# Mutating a minibinder against a Streptomyces DUF6406 protein

A histidine, able both to form hydrogen bonds and to offer a flat ring for packing, marks one side of the site on our target, a DUF6406 domain-containing protein from an unclassified Streptomyces. The binder is an 89-residue helical miniprotein. All structures and binding effects described here come from computation, not measurement.

Target sequence: MTSEVRMRTGVPAAFGDIDFILAHVQVREGHAPLASFTVVADEEQDYDLVPGDTFLVRGETWVFDRVQDVPDRGRYVVLKHVE

Starting binder: SALQRYIRRVKRAIRVYKRYLKQRKKEAKLILKMIKSKKLPKELKKELKKYVKELNKDIKYIKKDLAALKALARALGEEVDDDEDEEEQ

Backbone model:
Amino acid sequence: MTSEVRMRTGVPAAFGDIDFILAHVQVREGHAPLASFTVVADEEQDYDLVPGDTFLVRGETWVFDRVQDVPDRGRYVVLKHVE
Amino acid sequence: SALQRYIRRVKRAIRVYKRYLKQRKKEAKLILKMIKSKKLPKELKKELKKYVKELNKDIKYIKKDLAALKALARALGEEVDDDEDEEEQ
């Protein structure tokens, strides 16, 4: 089962007891968007990733899936728990 | 309680944002120092100036969100330290 976390800057997100904190998304024309975020689980880990990049949380694989622009709501970073 | 957990999450986010802000400011300061060094080729100085402009944009947005997080924490009855924000004035 794949689960999603959708987050935006200024609004902490959670998945169970894991916190996700998005600090910034850098968007430049001709470049993949770069998300700077922190995952808080057993420890805090900072990431600077682009869509398609994976990372580990408690030994389980997560992926930065996409940036999603929602009209009138703003820009969201979508992370997926793979497996 | 659920409220206490939410308050802890907001306070943690404030701490994390302060860390990102400090990191960005420190990096920008270091790069500006390197740009003032006349040891660098002109093309590299150009690229570093572009990068500093991006760091300053990051700093602006991080500051805006940090202020909103602090305002939220204050609305929830928590004391929030303003010292780091005022160093920029």

Binder helix 1 lies across the target's strands, covering I21, A23 and T38 and pairing arginines with D19, E44 and D46. Helix 2 meets the target's histidine, H24, and its loop at T9 and G10. Each mutant is made from, and compared with, the best design so far.

## L69M

Binder L69, on helix 2, only grazes target G10 and P12. L69M leaves the binder neither more nor less potent in predicted binding. Methionine settles against G10, but one hydrophobic side chain seems about as good as the other here, so L69 stays.

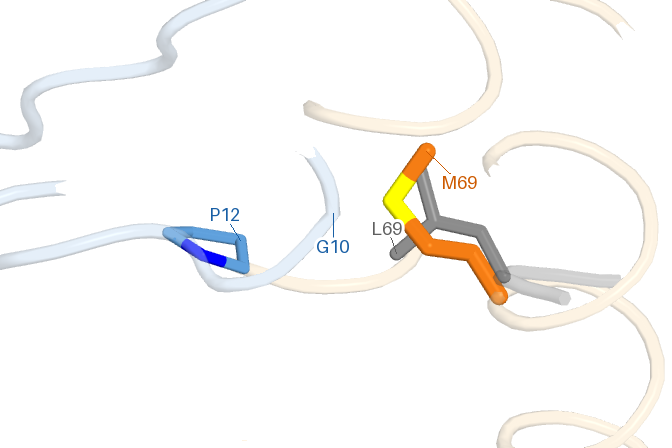
L69M beside target G10 and P12, with the old side chain gray, the new one orange and target residues blue. Here and below, any dashes link polar atoms that lie close in one sampled model; the description keeps to bonds found in a majority of the models.

## Y61N

Binder Y61, on helix 2, rests against target H24. Predicted binding after Y61N is essentially unchanged. The shorter asparagine makes no lasting contact, suggesting that the tyrosine's packing contributes little. The mutation is not kept.

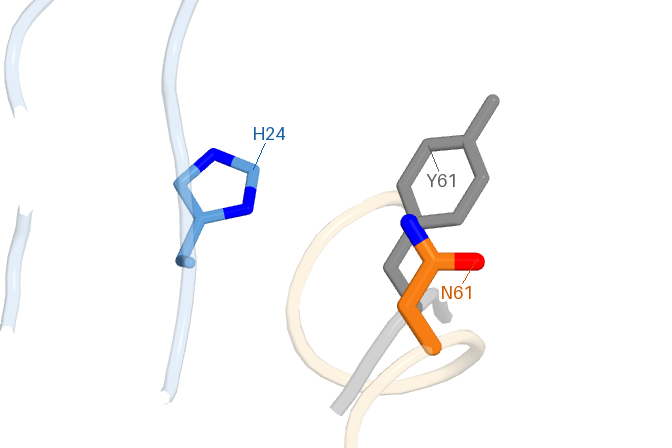
Y61N near target H24.

## Y61H and D65K

Binder Y61 leans on target H24, while D65, a turn further along, hydrogen-bonds to T9 and touches T9 and G10. With Y61H and D65K, modelled binding is unaffected.

H61 touches H24 and T9 and hydrogen-bonds to T9, K65 still lies against the loop, and binder R9 gains contact with target A14. The histidine may compensate for the aspartate's lost bond. Neither mutation is kept.

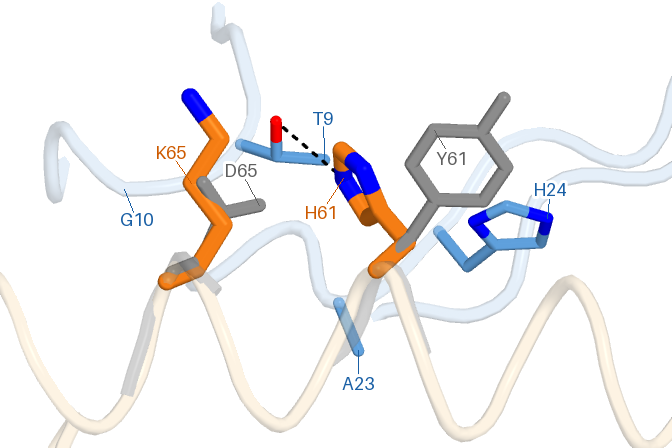
Y61H and D65K with target T9, G10, A23 and H24.

## E54D

Binder E54, on helix 2, brushes target Q26 and R28. The E54D mutant preserves predicted binding. Aspartate retains the charge and lies against R28, apparently an even trade, and the starting design remains the best so far.

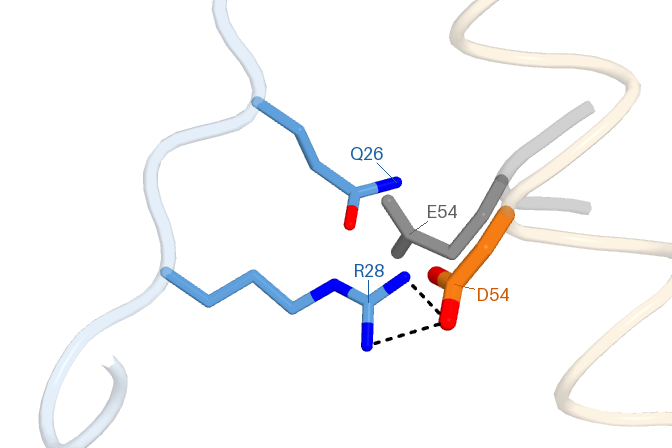
E54D near target Q26 and R28.

## R15K

Binder R15, on helix 1, forms a salt bridge with target E44. R15K is computed to be inconsequential for binding. Lysine holds no stable contact, so this bridge seems dispensable, perhaps because binder R19 also pairs with E44. R15 stays.

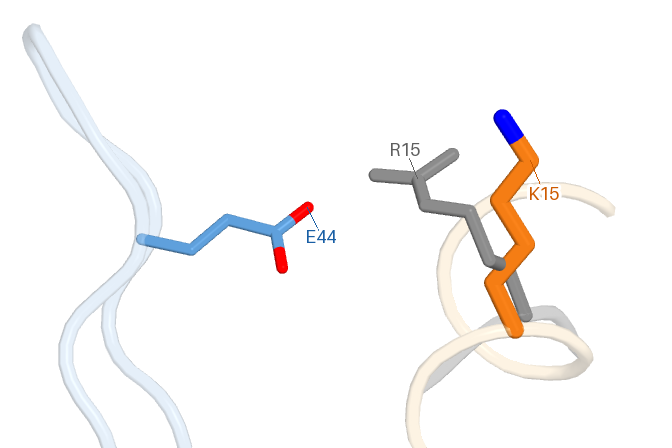
R15K beside target E44.

## E54L

E54L replaces the binder glutamate that skims target Q26 and R28 with a hydrophobic residue. It makes the binder no more or less potent in the predictions. Leucine only just reaches target V27, probably burying too little surface to matter, and is not kept.

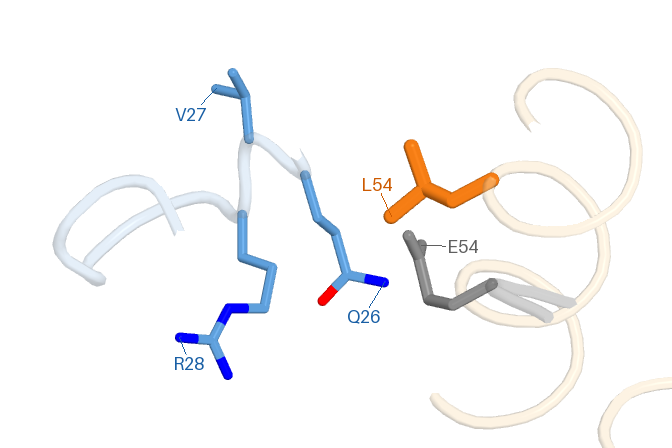
E54L near target Q26, V27 and R28.

## E43K and D83K

Binder E43, on helix 2, and D83, in a loop, have no lasting contact with the target. Expected binding after E43K and D83K is about the same. Neither lysine engages the target, which likely explains why reversing both charges does so little. Both are set aside.

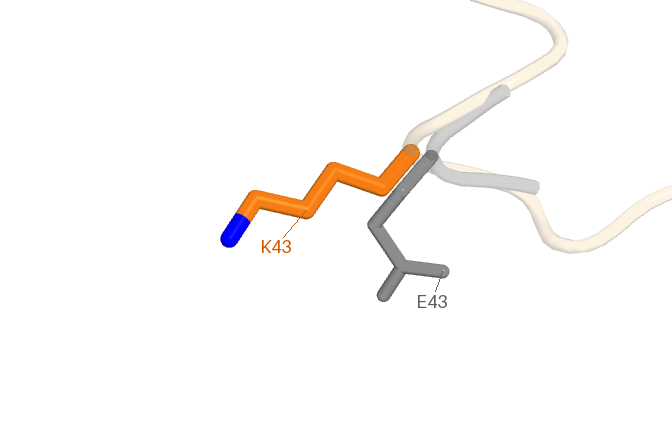
E43K, with the old binder laid onto the new pose and no target residue close enough to draw.

## V16Q

Binder V16, on helix 1, nestles against target I21 and T38. With V16Q, predicted binding suffers severely.

The mutant cannot be placed reliably on the target, so its contacts are unknown. Plausibly, a compact hydrophobic side chain fits this spot, whereas glutamine crowds it and buries a polar amide. V16 stays.

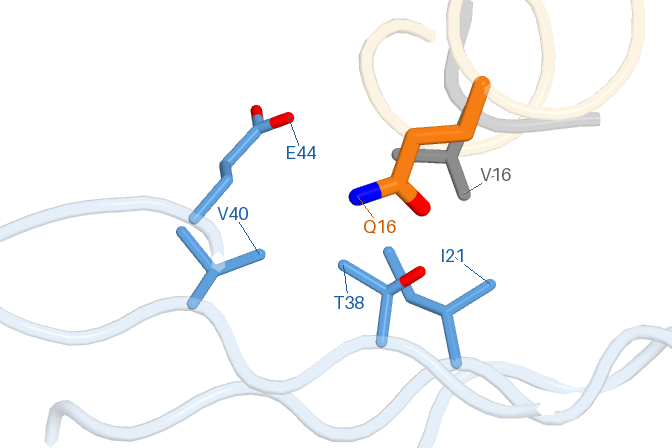
V16Q laid onto the earlier design's pose, with target I21, T38, V40 and E44.

## D58N

Binder D58, on helix 2, touches and hydrogen-bonds to target H24. The D58N mutant shows enhanced predicted binding and becomes the best design so far.

Asparagine still touches H24 but now hydrogen-bonds to the backbone of V25. Binder R24 also gains packing and a hydrogen bond with H24, plus a salt bridge with target D48. Unlike a charged aspartate, an amide can donate hydrogen bonds and is less costly to bury, which may suit this stretch of backbone.

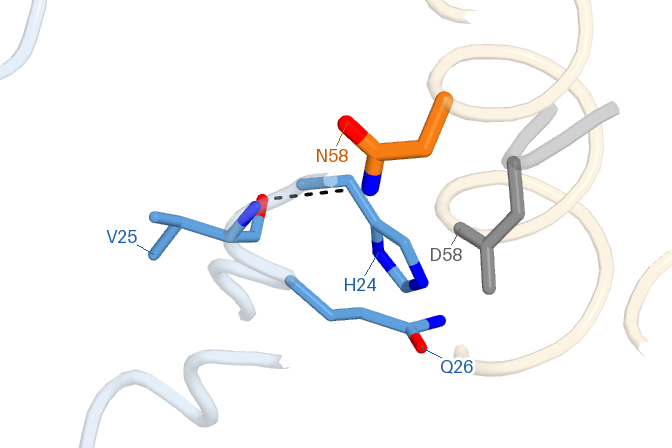
D58N with target H24, V25 and Q26.

## I62L

Binder I62, on helix 2, sits against target H24. I62L is predicted to benefit binding and is carried forward with D58N.

Leucine itself only grazes target A23. Elsewhere, binder A13 gains contact with target P12, Y17 with G10, and N58 hydrogen-bonds to H24, while binder R24 loses its links to H24 and D48. The gain may be indirect: leucine branches further from the backbone than isoleucine and could let the helices seat differently.

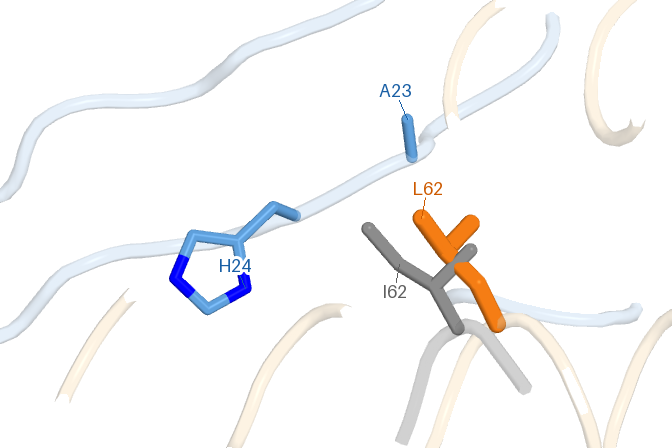
I62L near target A23 and H24.

## E27D and E54D

Binder E27, on helix 1, makes no lasting target contact, while E54 by now hydrogen-bonds to target H24 and touches Q26. Together, E27D and E54D render the binder more potent in the predictions, and both join the best design so far.

D27 remains unengaged. D54 keeps its predecessor's contacts and also presses against H24. Binder D65 gains a hydrogen bond to the target's G10 backbone, and N58 loses its bond to H24. The shorter acid may fit the histidine more snugly, but E54D alone was neutral in the starting design, so neither mutation can take the credit individually.

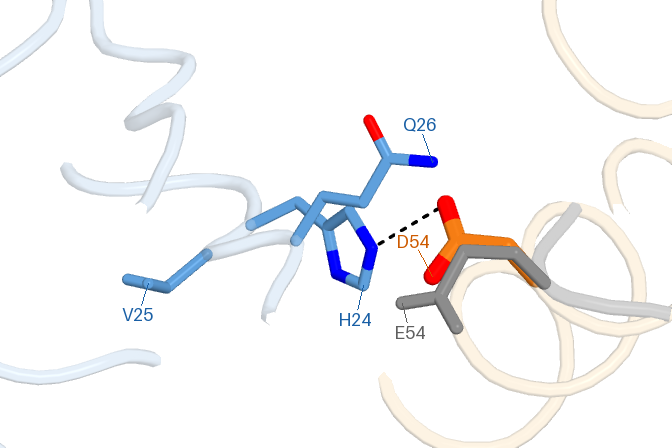
E54D with target H24, V25 and Q26.

## Y51F

Binder Y51, on helix 2, does not engage the target. Computed binding after Y51F is effectively unchanged. Phenylalanine makes no contact either, so the missing hydroxyl presumably had no role in binding. Y51 stays.

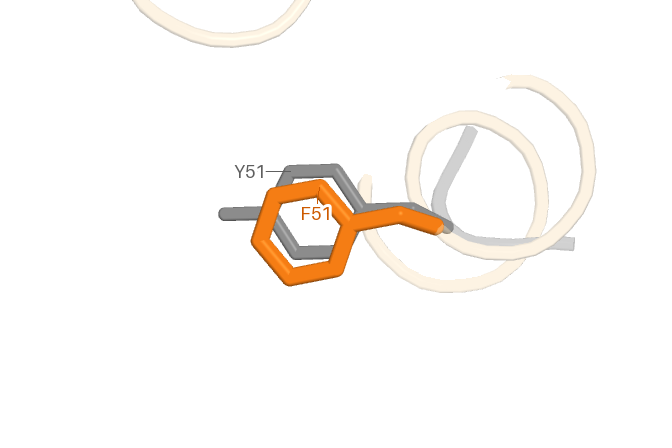
Y51F, with no target residue close enough to draw.

## K57E

Binder K57, on helix 2, holds no stable target contact. With K57E, predicted binding is unaffected. Glutamate likewise finds no partner, suggesting that charge matters little here, and it is not kept.

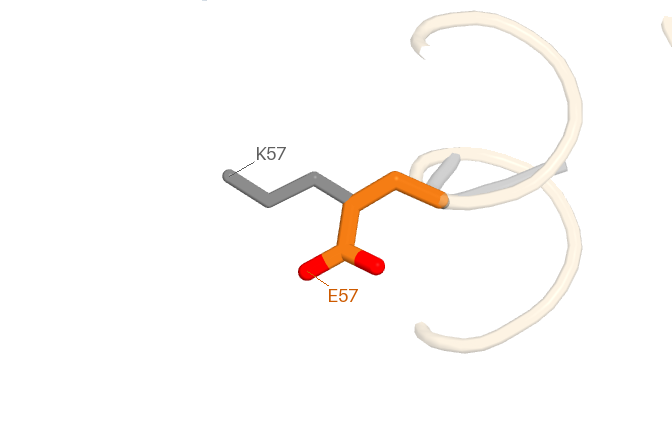
K57E, with no target residue near enough to show.

## R8G and Y20S

On binder helix 1, R8 now forms a salt bridge with target D19, while Y20 covers A23 and hydrogen-bonds to T38 and the F37 backbone. The R8G and Y20S mutant has greatly diminished predicted binding and is discarded.

Glycine loses the bridge, and serine merely grazes A23. Binder D54 loses its packing against H24 and Q26, and N58 trades a bond to the target's A23 backbone for one to H24. Serine is probably too short to replace tyrosine, but glycine may also destabilize the helix, and the two effects cannot be separated.

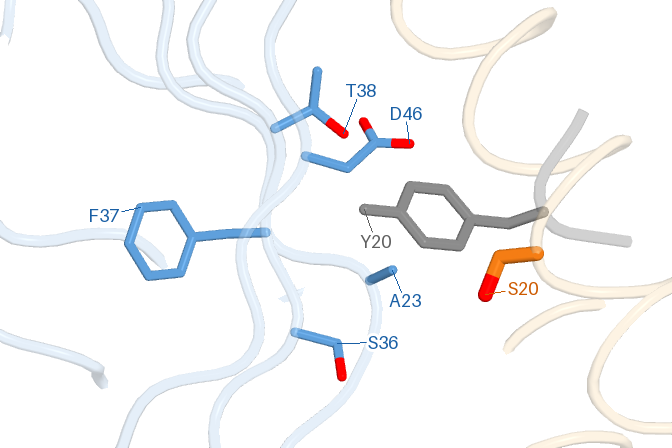
Y20S with target A23, S36, F37, T38 and D46.

## E84G

Binder E84 sits in a loop, with no persistent target contact. E84G proves inconsequential for modelled binding. Glycine does not engage the target either, so added flexibility here seems unimportant. E84 stays.

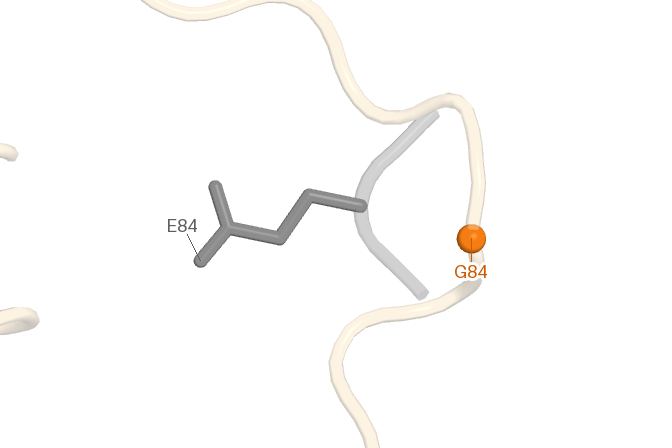
E84G, with the old binder laid onto the new pose and no target residue close enough to draw.

## Y17R

Binder Y17, on helix 1, lies against target G10, I21, L22 and A23 and hydrogen-bonds to the G10 and L22 backbone. Y17R renders the binder far less potent in predicted binding and is rejected.

Arginine keeps those hydrogen bonds but loses the packing. Binder A13 also leaves I21 and D54 loses its bond to H24, and gains elsewhere, including a salt bridge from binder R24 to target D48, do not compensate. The aromatic ring's fit on this largely nonpolar patch is probably what is missed.

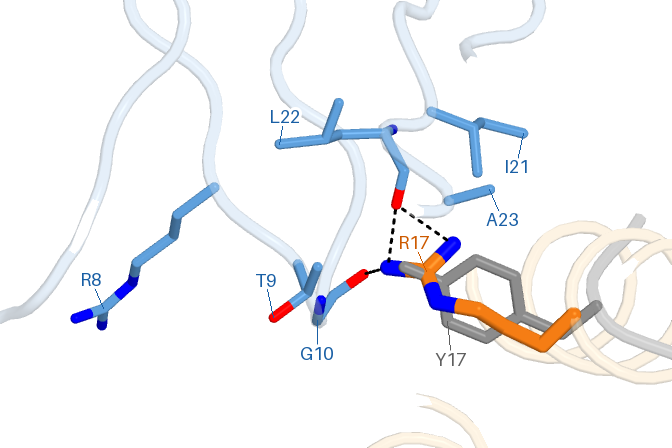
Y17R with target R8, T9, G10, I21, L22 and A23.

## What this target wants

The best design overall carries E27D, E54D, D58N and I62L. Its predicted binding is far better than the starting design's, and its interface is modelled with confidence.

Final binder: SALQRYIRRVKRAIRVYKRYLKQRKKDAKLILKMIKSKKLPKELKKELKKYVKDLNKNIKYLKKDLAALKALARALGEEVDDDEDEEEQ

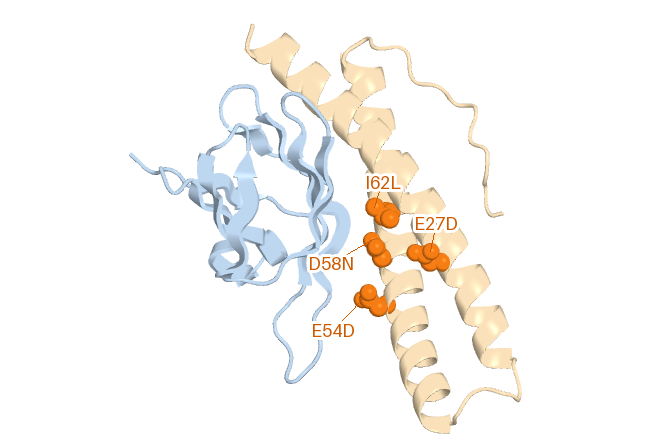
The final complex, with the target pale blue, the binder pale orange and side chains that differ from the start as orange spheres.

The predictions favor a core on binder helix 1: a compact hydrophobic V16 against target I21 and T38, and an aromatic Y17 that combines packing with backbone hydrogen bonds. Y20 looks worth keeping too, though it was only changed alongside R8. Around this core, binder R8, R12, R15 and R19 pair with target D19, E44 and D46, although R15's bridge appears expendable.

On helix 2, near target H24, they favor a neutral amide at 58, leucine at 62 and, at least together with D27, aspartate at 54. Binder positions 61, 65 and 69 tolerate the changes tried, as do the non-contacting 43, 51, 57, 83 and 84. They argue against a longer polar residue at 16, trading the ring at 17 for a charge, and stripping positions 8 and 20 together.